Nanobody mutants against Cmr5

The target is the CRISPR type III-B/RAMP module-associated protein Cmr5, from Cyanophyceae.

Target sequence: MTVQVFDPRALAEPVYDTLSKLRQEYDKALANNIINKEQRDSHLKEQKNQAVELYTYLATWGLMRLKAEELALNKKNLNSNSSIKERVETSQYGKLEVVREFFECLKKLIPDSENKLELRNLSKMDVDEYLGIMGLGLAIAQEFSFWATAIYYDIKGDE

Starting nanobody (VHH), numbered sequentially along the chain: EVQLVESGGGLVRAGGSLRLSCAASLRVFTSGDYTVGWFRQDPGKEREFVAAIALISGITSYPDSVKGRFTISKDNARNAVYLQMNNLKPEDTAVYYCAVSRTNKTKAEYYAYWGQGTQVTVSS

Structure prediction before any mutation:
Amino acid sequence: MTVQVFDPRALAEPVYDTLSKLRQEYDKALANNIINKEQRDSHLKEQKNQAVELYTYLATWGLMRLKAEELALNKKNLNSNSSIKERVETSQYGKLEVVREFFECLKKLIPDSENKLELRNLSKMDVDEYLGIMGLGLAIAQEFSFWATAIYYDIKGDE
Amino acid sequence: EVQLVESGGGLVRAGGSLRLSCAASLRVFTSGDYTVGWFRQDPGKEREFVAAIALISGITSYPDSVKGRFTISKDNARNAVYLQMNNLKPEDTAVYYCAVSRTNKTKAEYYAYWGQGTQVTVSS
Repeated sequence: MTVQVFDPRALAEPVYDTLSKLRQEYDKALANNIINKEQRDSHLKEQKNQAVELYTYLATWGLMRLKAEELALNKKNLNSNSSIKERVETSQYGKLEVVREFFECLKKLIPDSENKLELRNLSKMDVDEYLGIMGLGLAIAQEFSFWATAIYYDIKGDE
Repeated sequence: EVQLVESGGGLVRAGGSLRLSCAASLRVFTSGDYTVGWFRQDPGKEREFVAAIALISGITSYPDSVKGRFTISKDNARNAVYLQMNNLKPEDTAVYYCAVSRTNKTKAEYYAYWGQGTQVTVSS
């Protein structure tokens, strides 16, 4: 029987694919004249800024704070079924998309029947379990921050 | 198409042990971001969650009824998943199923691919 060991290299391709797909929807919208270049670039700048800062944010503030930020960013209760135009016109929605994808990646690492990653459940979680999930989150965030420069190579981020 | 085949069931006395195996027809257990679960079912009842493993991380989950007694594990070399069942009780008697989900959920409704099941009978 083999020992079950988490190999963080397993995260690289899923994170790259996730960020690539996230930007592609808006690249296609520009190509199809649904949005203009300024709208696409502004939205992708939000995505890039969040992805680049994700590791530092998580290392500084932790999972509970990041989950609270996800809720705060959801100003208009939008999702991937909302129109592209509405999404690009909503301030900070590009950041929300990146935070959502981060939590989706983290969910895939943890079998869960009780929605452990919801804010109210994180606040009540056993400390050893919370710290273990925090370690997984930092590994994912490192991949997001690393791949963001490649994925958004043509987008000027904030300094 | 993913095909799953369980084996290792049988008759055992209370307090005994069994190891169930789940083999897949594709390399689903060695790549991808699937969750593999074991479920059990009494006749006329819904399938009950017993164990799950997230393939990327190796992290497991169990309900209280089996925690400390059952262990799910993965063997990449054999493209297989196992359920080690120790200190078996008559209440563990059921048909045991292996299943695969693309989600992290442990409820049967989220599982798209199922094996045919293997009978486990625990005598008092």

All structures and binding outcomes here come from computation, not from experiment.

1. What do Ile59→Phe in CDR2 and Thr106→Val in CDR3 do for the starting nanobody? Prediction: Computed binding goes up, and this mutant becomes the incumbent, the design on which further mutations are made. Ile59 rests against the target's Pro111 and Leu136, while Phe59 also reaches Ile110, Gly132 and Ile133. Binder residue 106 moves from target Pro111 to Asp112. Elsewhere, binder Ile56 meets target Ala10, binder Asn104 trades packing on target Lys107 for a hydrogen bond to Ser113, and binder Lys105 gains a salt bridge to target Glu114. Binder Asp33 loses its salt bridge to target Lys108. The ring plausibly covers more nonpolar surface, but neither mutation can take the credit alone.

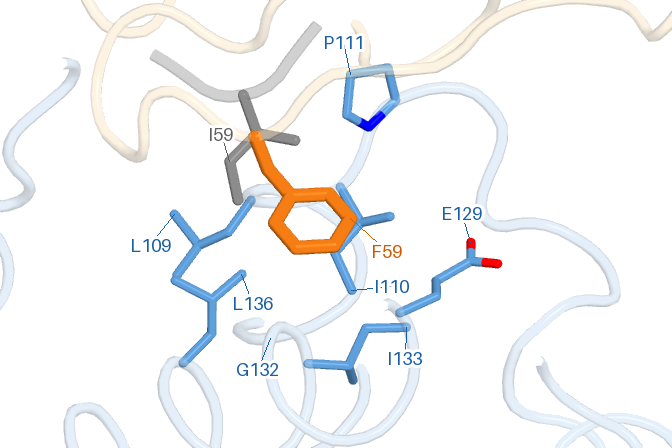
Ile59→Phe is shown near target Ile110, Pro111, Gly132, Ile133 and Leu136, with the old side chain gray, the new one orange and target residues blue. Each close-up shows one of several predicted models, with close polar atoms joined by dashes; a bond that most other predictions lack is treated as absent in the text.

2. How does Val106→Tyr in CDR3 compare with the incumbent? Prediction: It is expected to be a much weaker binder, so Val106 stays. Valine lies against the target's Asp112, whereas the tyrosine mutant cannot be placed reliably on the target. A large phenol ring may not fit where a short, branched side chain does.

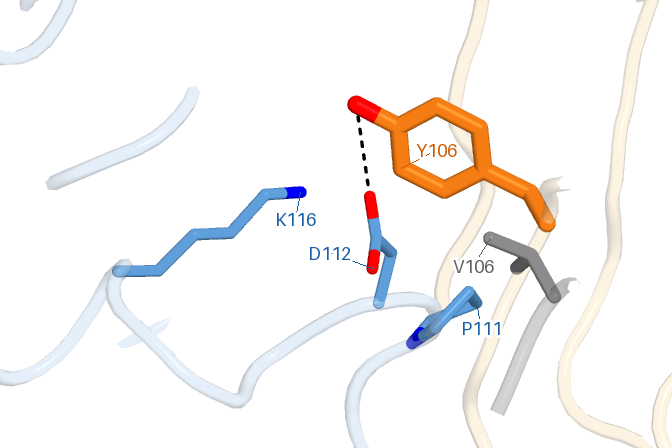
Val106→Tyr is shown beside target Pro111, Asp112 and Lys116.

3. What follows from Ala54→Met in CDR2? Prediction: Computed binding goes down sharply, and the incumbent stands. Ala54 sits against the target's Pro111, and with methionine the model finds no convincing arrangement of the complex. The longer side chain probably needs more room than this close approach allows.

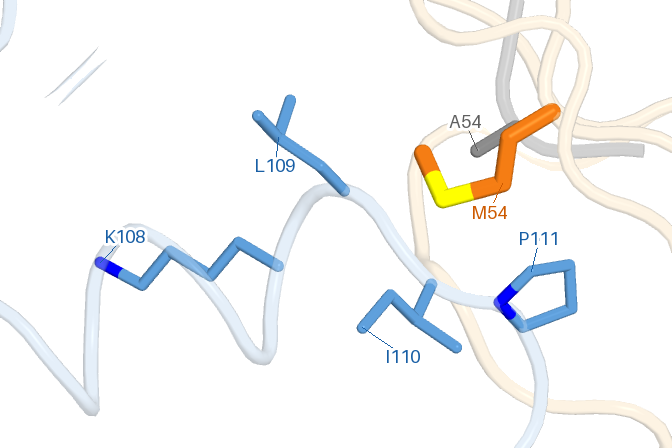
Ala54→Met appears with target Lys108, Leu109, Ile110 and Pro111.

4. How does the nanobody fare with Ala52→Glu in CDR2? Prediction: The mutant comes out far behind in the prediction and is dropped. Ala52 also contacts the target's Pro111, but the glutamate mutant has no dependable bound position. Added bulk and the cost of burying a charge against a nonpolar ring are both likely causes.

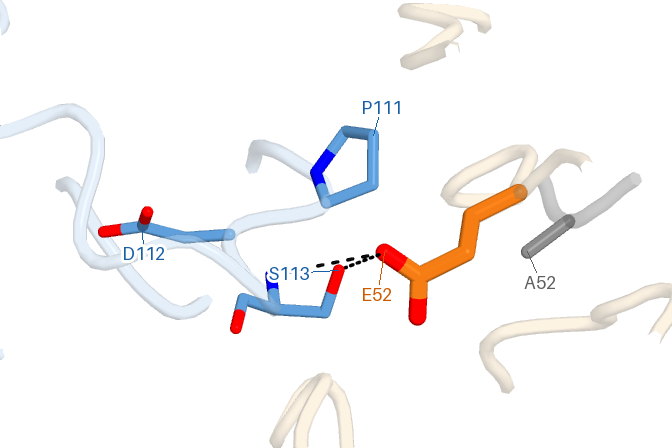
Ala52→Glu is drawn near target Pro111, Asp112 and Ser113.

5. What is the effect of Ser61→Phe in CDR2? Prediction: Predicted binding is much weaker, so serine is kept. Ser61 is another small residue nestled against the target's Pro111. With phenylalanine the placement of the nanobody becomes uncertain, perhaps because the ring crowds the target loop.

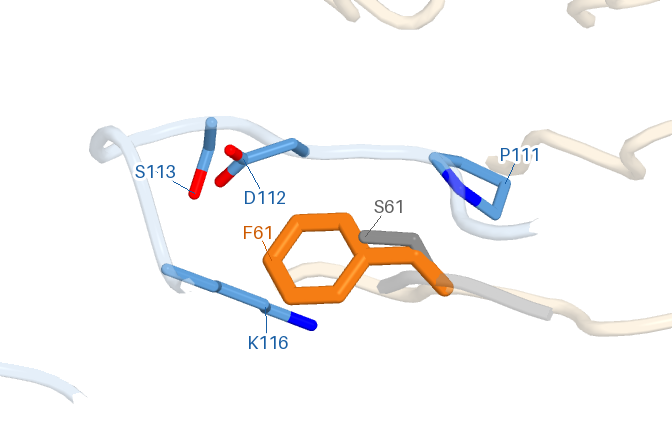
Ser61→Phe is shown with target Pro111, Asp112, Ser113 and Lys116.

6. What happens when Ser61→Trp in CDR2 is paired with Val106→Met in CDR3? Prediction: The pair comes out far behind in the prediction, and neither mutation is retained. In the incumbent, these positions touch the target's Pro111 and Asp112, respectively; the mutant yields no trustworthy complex. Both side chains grow, which suggests crowding, though the loss cannot be divided between them.

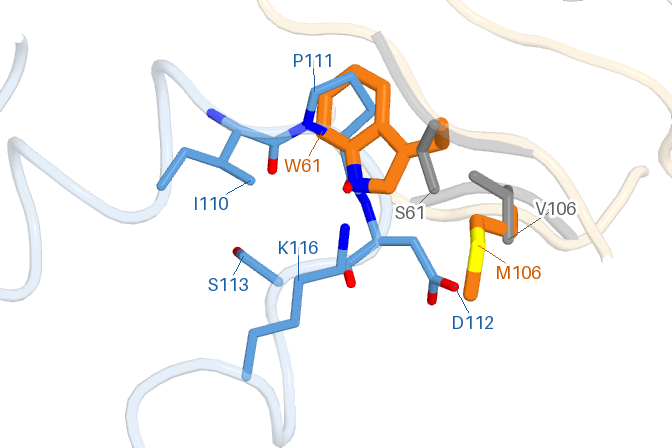
Ser61→Trp and Val106→Met are laid onto the earlier design's pose, near target Pro111, Asp112, Ser113 and Lys116.

7. Where does Ser61→Gly leave the design? Prediction: Computed binding goes down a long way, and Ser61 remains. Glycine only grazes the target's Pro111, against which serine fits closely, although binder Asn104 regains packing on target Lys107. Removing the side chain may leave a gap or loosen the backbone. Taken with the aromatic mutants, this suggests that the position needs a side chain, but a small one.

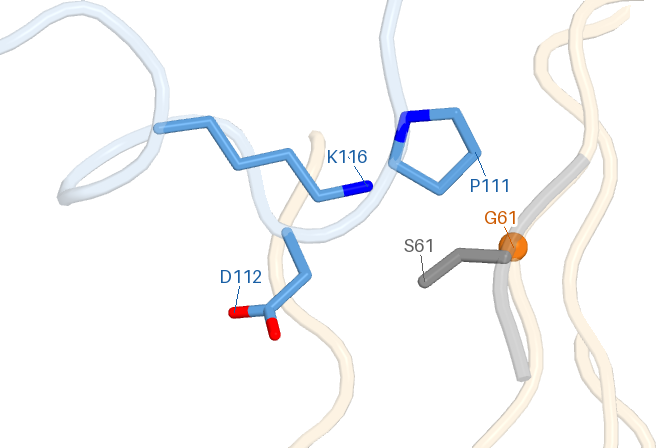
Ser61→Gly appears beside target Pro111, Asp112 and Lys116.

8. What comes of Gly32→Ser in CDR1 together with Ala54→Ser in CDR2? Prediction: Predicted binding is about the same, and the incumbent is retained. Binder residue 32 has no lasting target contact in either form, and Ser54 meets target Pro111 as alanine does. Binder Asn104 picks up target Lys108, while binder Ile56 and Phe59 lose target Ala10 and Pro111, respectively. Position 54 seems to tolerate a small hydroxyl group, so methionine's problem is probably size.

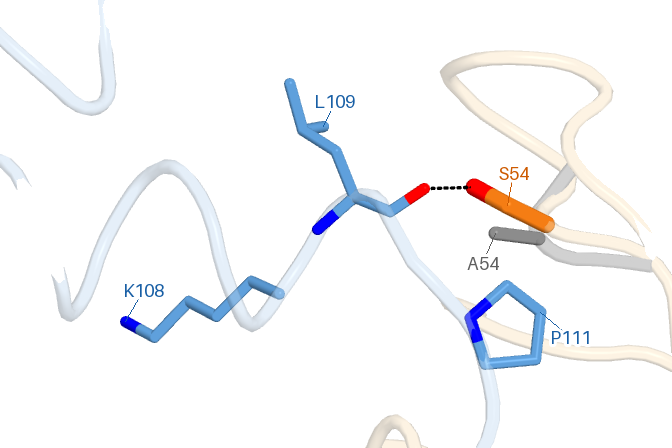
Ala54→Ser is drawn with target Lys108, Leu109 and Pro111.

9. How does Phe59→Leu in CDR2 affect the complex? Prediction: This mutant is expected to be a far weaker binder, and Phe59 stays. The ring spans the target's Ile110, Pro111, Gly132, Ile133 and Leu136, whereas leucine gives no reliable binding geometry. Hydrophobicity alone appears insufficient. Since the starting design does dock with isoleucine here, shape may matter as well as size.

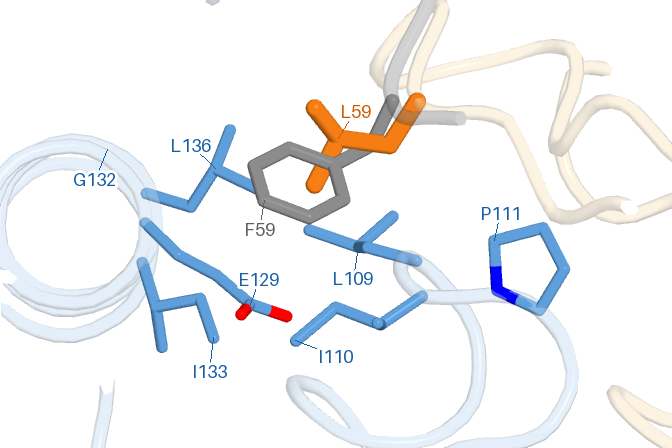
Phe59→Leu is shown among target Ile110, Pro111, Gly132, Ile133 and Leu136.

10. What do Ile53→Phe in CDR2 and Lys105→Tyr in CDR3 do together? Prediction: Predicted binding is far weaker, and both are discarded. Binder residue 53 only brushes the target's Gln4 and Pro111, before and after. Lys105 forms a salt bridge with target Glu114, which the uncharged Tyr105 scarcely reaches. Losing that charge pair is a reasonable explanation, but the mutation at 53 may contribute.

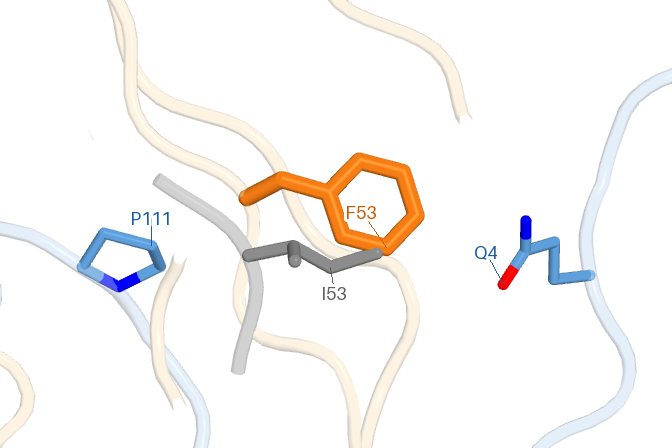
Ile53→Phe appears near target Gln4 and Pro111.

11. What does Ile56→Trp in CDR2 change? Prediction: Computed binding goes down steeply, leaving the incumbent in place. Ile56 leans on Ala10 in a target helix, and the tryptophan mutant has no well-defined place on the target. The indole ring may be too broad for this spot.

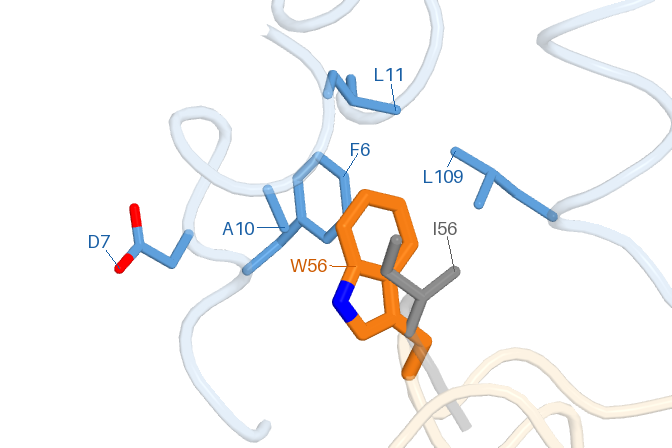
Ile56→Trp is drawn beside target Phe6, Ala10, Leu11 and Leu109.

12. How does the design respond to Asp33→Phe in CDR1? Prediction: The mutant is expected to be a stronger binder and becomes the incumbent. Asp33 has no persistent target contact at this stage, while Phe33 lies against the target's Leu11, Pro14, Cys105, Lys108 and Leu109. The nanobody shifts as well: its Ile56 gains target Phe6 and Leu11, and its framework Lys74 hydrogen-bonds to the backbone of target Val5. Binder Ser57 and Phe59 lose target Phe6 and Pro111, respectively. The ring probably helps by covering a largely nonpolar patch between helices that a short, charged side chain leaves unused.

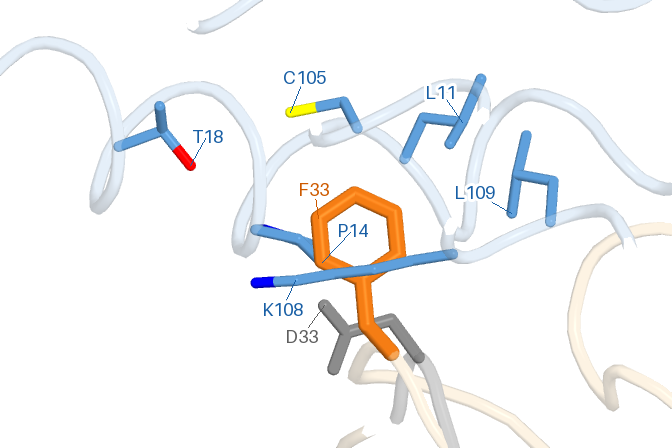
Asp33→Phe is shown with the old binder laid onto the new pose, near target Leu11, Pro14, Cys105, Lys108 and Leu109.

13. What is the result of Phe33→Ile? Prediction: It comes out behind in the prediction, so Phe33 is kept. Of the target patch under the ring, isoleucine only skims Pro14 and Lys108. Binder Ile56 loses target Leu11, and hydrogen bonds disappear between binder Ile72 and target Gln4 and between binder Lys74 and target Val5. Binder Asn104 does gain target Lys108. Isoleucine seems too short to span the patch.

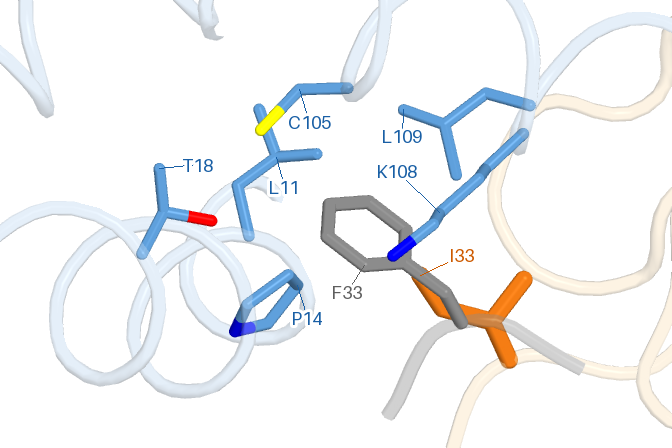
Phe33→Ile appears with target Leu11, Pro14, Cys105, Lys108 and Leu109.

14. How does Phe33→Leu compare with the incumbent? Prediction: Predicted binding is much weaker, and Phe33 again stays. Leucine keeps only Pro14 among the ring's target partners. Binder Ile56 again loses target Leu11, and the backbone of binder Ile72 loses its hydrogen bond to target Gln4. A broad, flat ring appears to suit this site, although the contacts do not explain why leucine costs more than isoleucine.

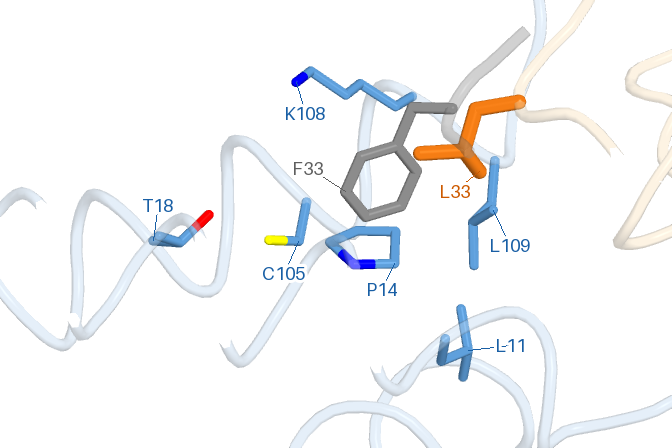
Phe33→Leu is drawn with target Leu11, Pro14, Cys105, Lys108 and Leu109.

15. What happens with Asn104→Ser in CDR3? Prediction: The mutant comes out ahead in the prediction and takes over as incumbent. Like asparagine, serine hydrogen-bonds to the backbone of target Lys107 and makes a backbone-to-backbone hydrogen bond with target Asp112. It gives up the hydrogen bond to target Ser113, and its packing moves from target Lys107 to Lys108. The shorter polar side chain may sit more comfortably at the helix end, but the contacts alone do not account for the gain.

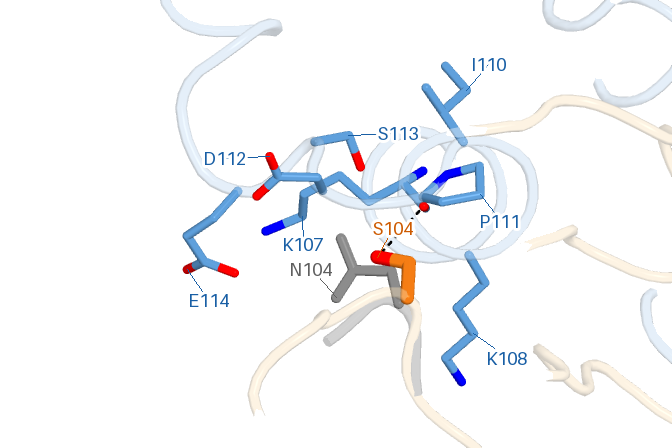
Asn104→Ser is shown near target Lys107, Lys108, Asp112 and Ser113.

16. What follows from Thr35→Ala in CDR1 combined with Ile53→Arg in CDR2? Prediction: Computed binding goes down greatly, and neither mutation is adopted. In the incumbent, Thr35 lightly touches the target's Lys108 and Ile53 rests on the target's Gln4; the mutant cannot be positioned with confidence. A long, charged arginine may disturb the packing, or the threonine may support the binder's loops, but the two effects cannot be separated.

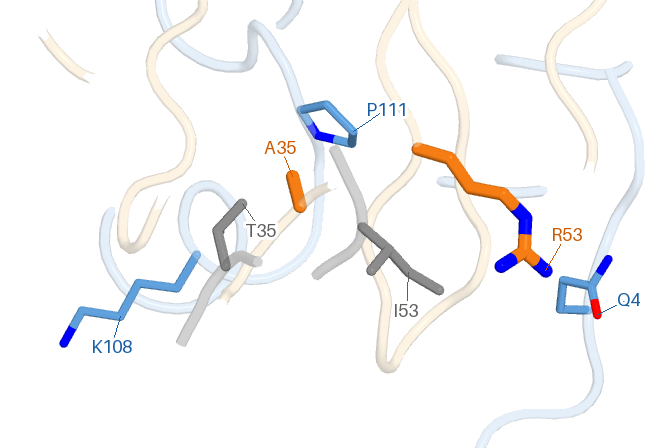
Ile53→Arg and Thr35→Ala appear with target Gln4, Lys108 and Pro111.

The best design overall is mutant 15, which carries Asp33→Phe, Ile59→Phe, Asn104→Ser and Thr106→Val. It is expected to be a much stronger binder than the starting nanobody, and its interface is modelled with confidence.

Final sequence: EVQLVESGGGLVRAGGSLRLSCAASLRVFTSGFYTVGWFRQDPGKEREFVAAIALISGFTSYPDSVKGRFTISKDNARNAVYLQMNNLKPEDTAVYYCAVSRTSKVKAEYYAYWGQGTQVTVSS

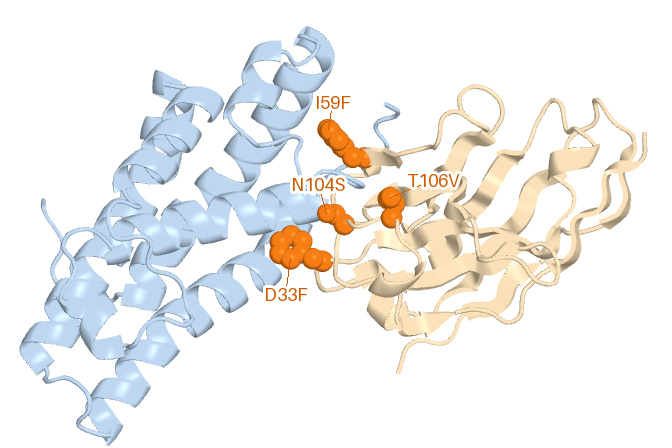
The whole final complex is shown with the target pale blue, the binder pale orange and the side chains that differ from the start as orange spheres.

Against Cmr5, the predictions favor phenylalanine on two largely nonpolar patches. Binder Phe33 covers target Leu11, Pro14, Cys105, Lys108 and Leu109, while binder Phe59 finishes against target Met1, Ile110, Gly132 and Leu136. Binder Ile56 adds a medium-sized hydrophobic side chain against target Phe6, Ala10, Leu11 and Leu109.

Around the target's Pro111, they favor small binder residues: alanine at 52, alanine or perhaps serine at 54, and serine at 61. In CDR3, the preferred combination is a short, polar Ser104 bonding to the target backbone, a positive Lys105 opposite target Glu114, and a compact Val106 against target Asp112. Binder Ser57, Thr60 and Lys74 hydrogen-bond to the target backbone at Leu109, Thr2 and Val5, respectively, though no mutant tests them.

The predictions argue against smaller aliphatic replacements for either phenylalanine, glutamate at 52, glycine at 61, and long or bulky replacements at 54, 56, 61 or 106. Replacing Ile53 or Lys105 also looks risky, although that evidence comes only from paired mutations.